Researcher: The target is a DUF1508 domain-containing protein, with this sequence: MHVFAVCYRDKDGFFQYSVDAKGRVLTCETHDAALASMCDQIDYRESLLAGEPKYKVVPKRKFGIIRSSDIVRDGIEYKIPEYEKERVRRELNTICVRKVRILG

The starting design is a 77-residue minibinder: RRLYYDRSADGAFIRFRADDDVVRVRVVRGDLISSTELSKAQSREFIARLASPDRRFEFAFEVDDQDILVWFELDDD

Structure prediction before any mutation:
């Protein structure tokens, strides 16, 4: 029996299989289901590299009365440290769907 | 609000992702993965077509200098 799994390469070039929340290899019965899962994982990793914009509130000073404020960008917050970004980039560059055989 | 709409045809898997009135499209064809962000006008059109009573429509967009036409058939189930 064959199933489909989302894979990427580690730093040594070996395939690693994406796992579910319980640590088991995430498998899909159809190729399209695996491609949808792959797209979810791409979206997630892209968000890690892009980070979250930070905002601050500043008072408006041109109107003489400080009853309004502006929301302005105040940098970017990242969920992962800088040294993890190279791993995420490698995973994005090598992510694919592979057909795998289940024994038994 | 985030919505995904997936389509598979002609050896391509296509994901439309709607996020805060902006639609991004990812096209997977074999090992090639391409993506684009639709203009505000195209995004509005796509979202409006999904909400319309006409459950069948064509949608055209460009990615990597290729024009792509996708047929949609929306299921009310």
């Amino acid at each position: 029996m064959h199933v489909f799994a989302v894979c990427y390469r580690d730093k040594d070039g070996f395939f690693q299989y994406s796992v579910d929340a319980k640590g088991r290899v995430l498998t899909c019965e159809t190729h399209d289901a695996a491609l949808a899962s792959m797209c979810d994982q791409i979206d997630y990793r892209e968000s890690l590299l892009a980070g979250e914009p930070k905002y601050k509130v500043v008072p408006k000073r041109k109107f003489g009365i400080i009853r309004s404020s502006d929301i302005v960008r105040d940098g970017i917050e990242y969920k992962i440290p800088e040294y993890e970004k190279e791993r995420v980039r490698r995973e994005l560059n090598t992510i694919c769907v592979r057909k795998v055989r289940i024994l038994g | 609000r985030r919505l995904y709409y997936d389509r598979s045809a002609d050896g391509a898997f296509i994901r439309f992702r709607a996020d805060d009135d902006v639609v991004r499209v990812r096209v997977v064809r074999g090992d090639l993965i391409s993506s684009t962000e639709l203009s505000k006008a195209q995004s509005r059109e796509f979202i409006a077509r999904l909400a319309s009573p006409d459950r069948r429509f064509e949608f055209a967009f460009e990615v990597d200098d290729q024009d792509i036409l996708v047929w949609f058939e929306l299921d009310d189930d």

Where do they meet?

Modeller: The binder's strands lie against a helical stretch of the target, where acidic D32, D40, D43 and E46 run alongside the more hydrophobic L35, A36, M38, C39 and I42. All structures and binding effects here are predictions, not experimental results.

Researcher: With the start as our working design, what does R to Y at position 15 do?

Modeller: Binder R15, on strand 2, rests against target C39 and forms a salt bridge with D40. The predicted effect is strongly negative. No reliable pose emerges, but losing the charge pair may be costly in this background.

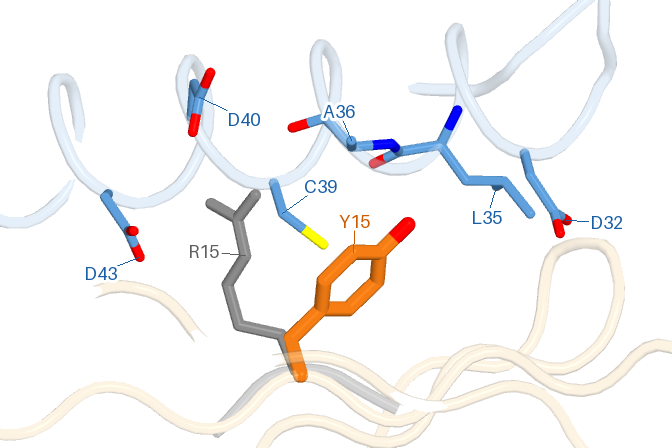
R to Y at position 15, overlaid on the earlier pose, with the old side chain gray, the new one orange and target residues, including C39 and D40, blue. Only one of the repeated predictions is pictured each time, with dashes for its possible hydrogen bonds; some don't hold up in repeat predictions, and the text doesn't count them.

Researcher: And R to G at position 15?

Modeller: This mutant, giving up the same arginine, is far less likely to bind, by the model. Its placement is uncertain. Glycine has no side chain to offer target C39 or D40, and may also loosen the strand.

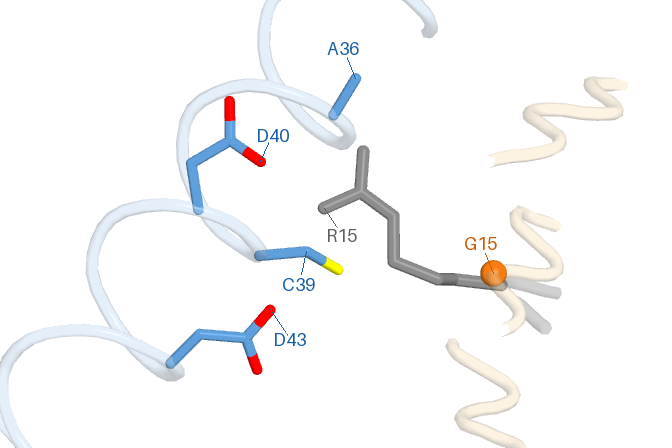
R to G at position 15, overlaid on the earlier pose beside target A36, C39, D40 and D43.

Researcher: What about S to N at position 8 with R to W at position 15?

Modeller: Binder S8, on strand 1, hydrogen-bonds to target D32, while R15 pairs with target D40. The calculation heavily disfavors the mutant and gives no dependable pose. Both polar links may be disturbed, and their shares cannot be separated.

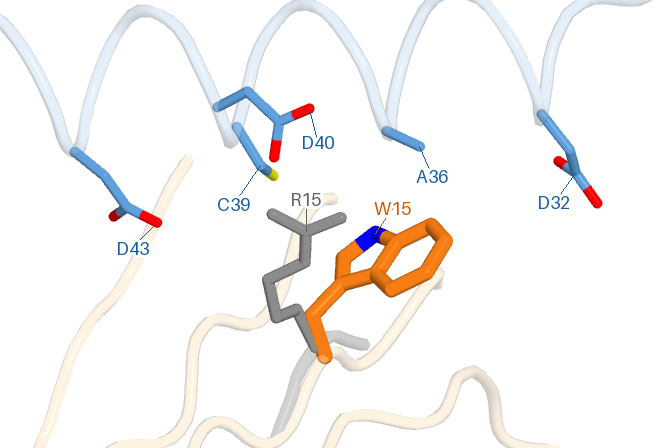
R to W at position 15, overlaid on the earlier pose near target C39, D40 and D43.

Researcher: How does R to V at position 24 fare?

Modeller: Binder R24, on strand 3, has no lasting contact with the target. The predicted effect is negative, with the binding geometry unresolved. Contacts do not explain this, though less positive charge could weaken attraction to an acidic site.

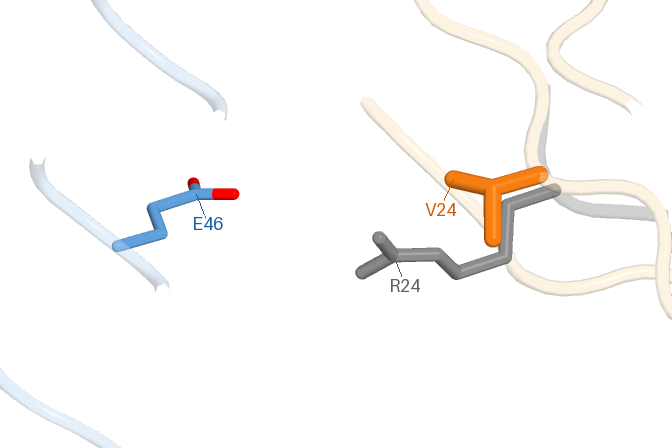
R to V at position 24, shown with target E46.

Researcher: Suppose R to Y at position 15 comes with Q to L at position 42?

Modeller: Binder R15 meets target C39 and D40, whereas binder Q42, in helix 1, makes no regular contact. By the model, binding is much less likely, and no clear pose forms. The tyrosine alone fares similarly, so the leucine evidently offers no rescue.

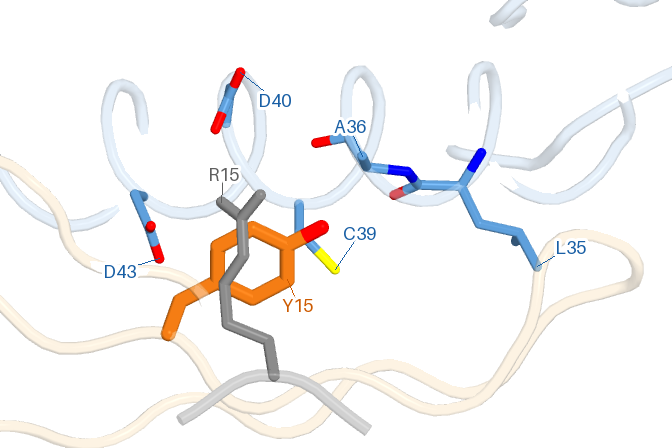
R to Y at position 15, overlaid on the earlier pose near target A36, C39 and D40.

Researcher: What about S to Y at position 8?

Modeller: That replaces the serine hydrogen-bonded to target D32, and the calculation disfavors it. The new contacts are uncertain, but a bulky ring may fit poorly where a small hydroxyl group sits.

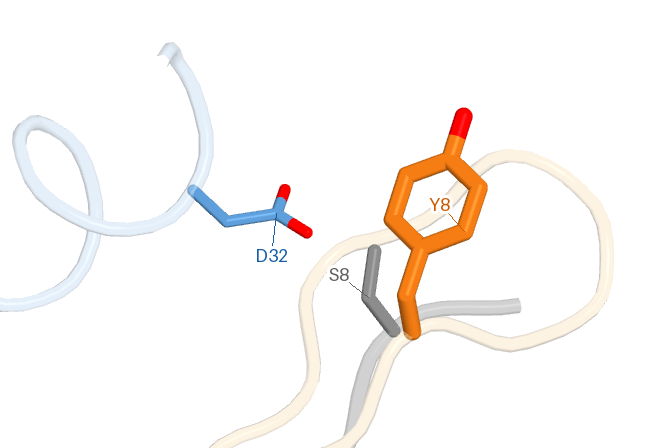
S to Y at position 8, beside target D32.

Researcher: And Y to H at position 4 with F to W at position 13?

Modeller: Binder Y4, on strand 1, only grazes target D40 and D43. Binder F13, on strand 2, lies against target D32, L35, A36 and C39. The predicted effect is large and negative, leaving no trustworthy pose. Tryptophan may be too big for that patch, although the histidine could contribute.

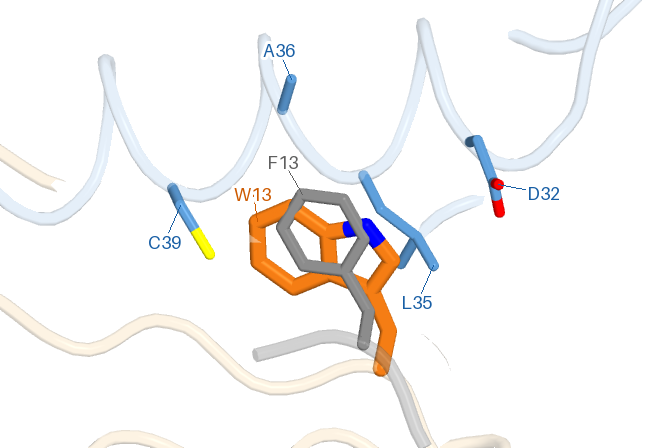
F to W at position 13, with target D32, L35, A36 and C39.

Researcher: What of F to I at position 13 with R to S at position 17?

Modeller: Binder F13 covers that same patch, and R17, further along strand 2, makes a salt bridge with target D43. This mutant is less likely to bind, by the model, and cannot be placed reliably. Isoleucine probably covers less surface and serine cannot supply the charge, so either could be responsible.

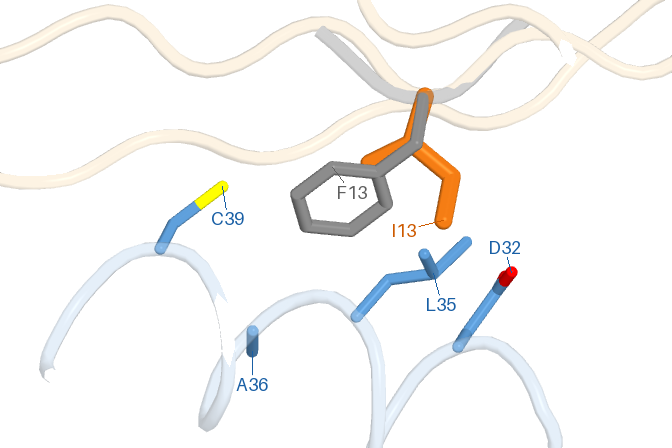
F to I at position 13, overlaid on the earlier pose with target D32, L35, A36 and C39.

Researcher: What happens with R to I at position 26?

Modeller: Binder R26, on strand 3, leans on target C39 and I42 and forms salt bridges with D43 and E46. The change is strongly disfavored by the calculation. No pose is convincing, but arginine plausibly suits this spot by combining a long hydrocarbon stem with a charged tip, which isoleucine lacks.

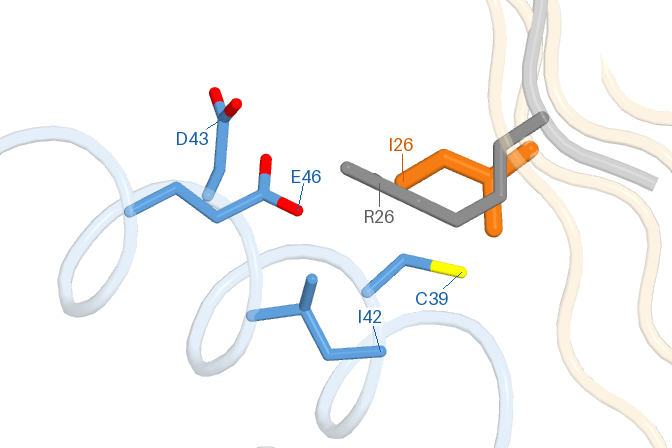
R to I at position 26, with target C39, I42, D43 and E46.

Researcher: And T to K at position 36 with I to E at position 47?

Modeller: Neither binder T36, on strand 4, nor I47, in helix 1, touches the target consistently. The predicted effect is sharply negative, and the pose is undetermined. Interface contacts give no explanation; putting a charge in place of isoleucine might unsettle the binder's fold.

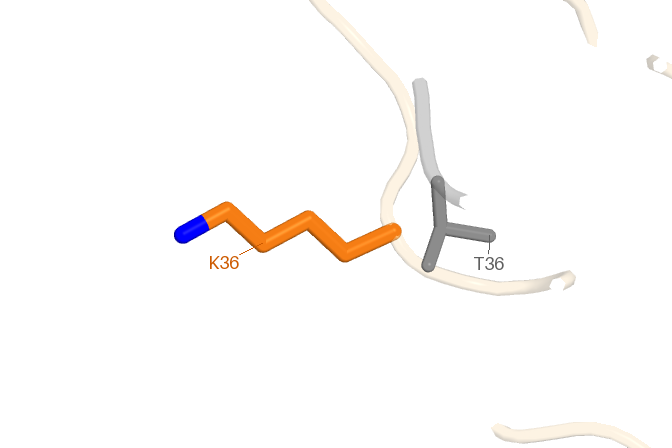
T to K at position 36, overlaid on the earlier pose, with no target residue close enough to draw.

Researcher: How about R to G at position 1 with R to Y at position 15?

Modeller: Binder R1 is a loop residue without a stable target contact, and R15 pairs with target D40. The calculation disfavors this mutant by a wide margin and settles on no pose. The glycine apparently does not offset the change at position 15. The working design is still the start.

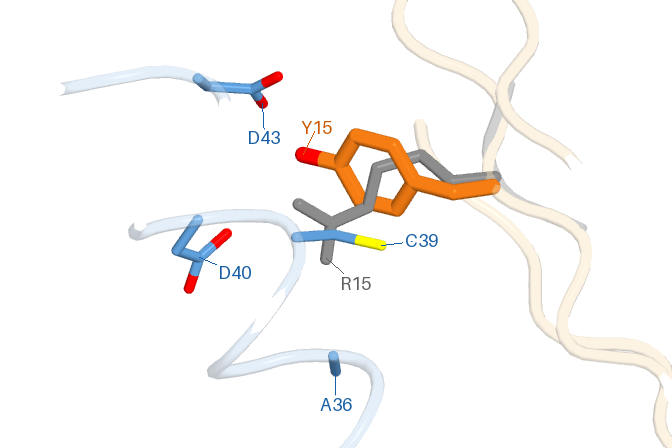
R to Y at position 15, overlaid on the earlier pose with target A36, C39, D40 and D43.

Researcher: How about L to T at position 3 with R to Y at position 15?

Modeller: Binder L3, on strand 1, has no persistent contact, and R15 meets target C39 and D40. The predicted effect is positive, and this becomes the working design. Binder Y15 nestles against target A36, C39 and D40 and hydrogen-bonds to D40 and D43, while binder T3 just brushes target D40. Elsewhere, binder Y5 gains packing against target D32 and A36, binder R7 gains a salt bridge with D32, and binder S8 loses its hydrogen bond to that aspartate.

Since the tyrosine alone is strongly disfavored, threonine makes the difference here. Perhaps the smaller, polar residue lets the sheet settle so that the tyrosine's ring and hydroxyl both find partners. No mutant shows what threonine does alone.

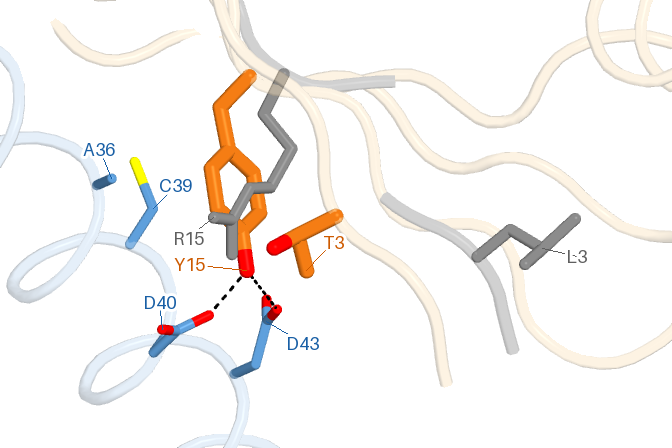
R to Y at position 15 and L to T at position 3, with target A36, C39, D40 and D43.

Researcher: From there, what does W to Y at position 71 do?

Modeller: Binder W71, on strand 6, makes no sustained contact with the target. The mutant is more likely to bind, by the model, so the change joins the working design. The tyrosine makes none either, which suggests an indirect benefit, possibly through the binder's own packing.

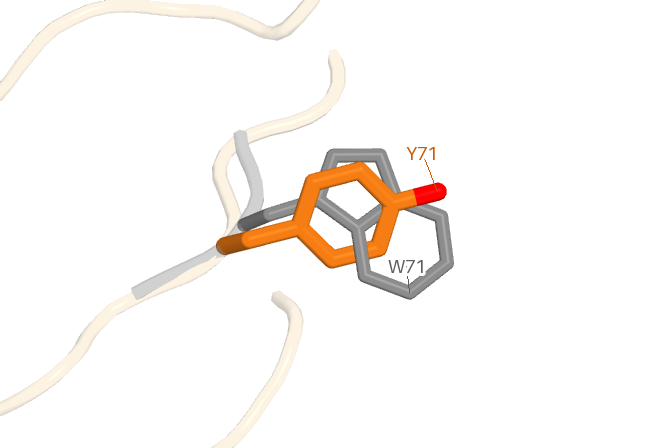
W to Y at position 71, with no target residue near enough to show.

Researcher: And R to H at position 7?

Modeller: Binder R7, on strand 1, now pairs with target D32. The predicted effect is strongly negative. Histidine holds no steady contact, the pose shifts, and binder Y5 loses its packing against target D32. Shorter and mostly uncharged, histidine probably cannot anchor this end of the interface.

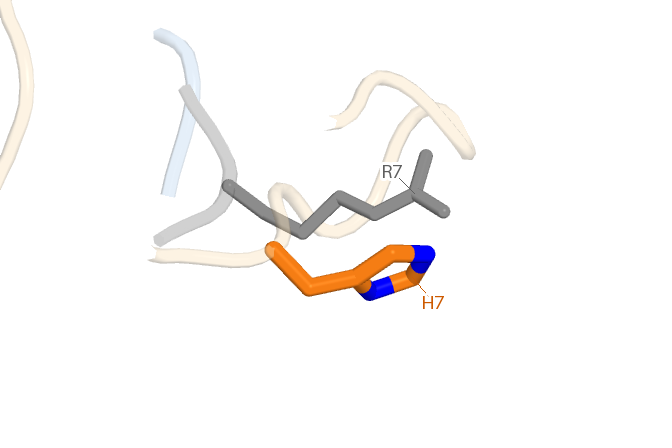
R to H at position 7, with the old binder overlaid on the new pose and no target residue in drawing range.

Researcher: What about Y to G at position 5 with Y to L at position 15?

Modeller: Binder Y5, on strand 1, sits against target D32 and A36. Binder Y15 covers target A36, C39 and D40 and hydrogen-bonds to D40 and D43. The calculation heavily disfavors the pair, with no credible pose. Losing both rings and their hydroxyls probably strips away packing and hydrogen bonding, though neither change is isolated.

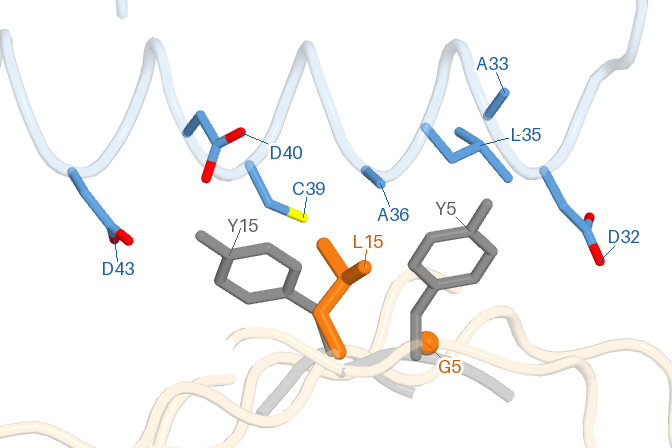
Y to L at position 15 and Y to G at position 5, overlaid on the earlier pose near target D32, A36, C39, D40 and D43.

Researcher: And I to V at position 14 with A to V at position 18?

Modeller: Binder I14 and A18 are on strand 2, and neither engages the target steadily. The calculation favors this mutant, and both changes enter the working design. The valines add no lasting contacts to explain it. Valine suits strands, so the pair may steady the one carrying binder F13, Y15 and R17, but neither can be credited alone.

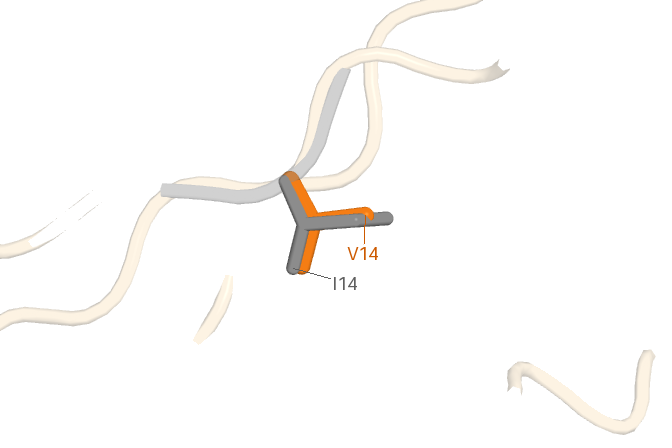
I to V at position 14, with no target residue close enough to appear.

Researcher: Which design ranks best overall?

Modeller: That working design, which is far more likely to bind than the start, by the model. It carries T3, V14, Y15, V18 and Y71, and its interface is predicted with confidence. Its sequence is: RRTYYDRSADGAFVYFRVDDDVVRVRVVRGDLISSTELSKAQSREFIARLASPDRRFEFAFEVDDQDILVYFELDDD

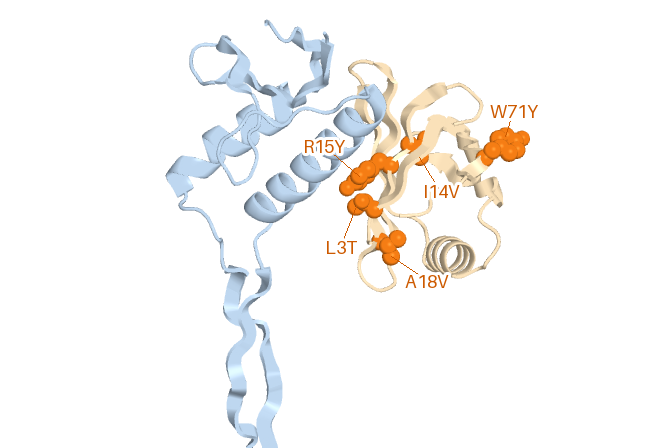
The whole final complex, with the target pale blue, the binder pale orange and side chains that differ from the start as orange spheres.

Researcher: So what does this target want from a binder?

Modeller: The predictions favor a sheet offering arginines to the target's acids and aromatic rings to the helical surface between them. Binder R7 pairs with target D32, and R17 with target D43. Binder R26 pairs with target D43 and E46 while lying along C39 and I42. Binder Y5 and F13 cover target D32 and A36, with F13 also reaching target L35. Binder Y15 adds packing and hydrogen bonds around target D40 and D43, but among these mutants it is favored only alongside T3. Hydrophobic binder V28 and I33 meet target M38, though no mutant varies them. Away from the contacts, the calculation favors binder Y71 and the V14 and V18 pair.

The predictions argue against trading binder R7 or R26 for shorter, largely neutral residues, putting tyrosine at position 8, or removing Y5 and Y15 together. They also lean toward keeping F13 and R17, although those are altered only in double mutants. Even residues without target contacts need care, since valine at position 24 and the K36 and E47 pair are both disfavored.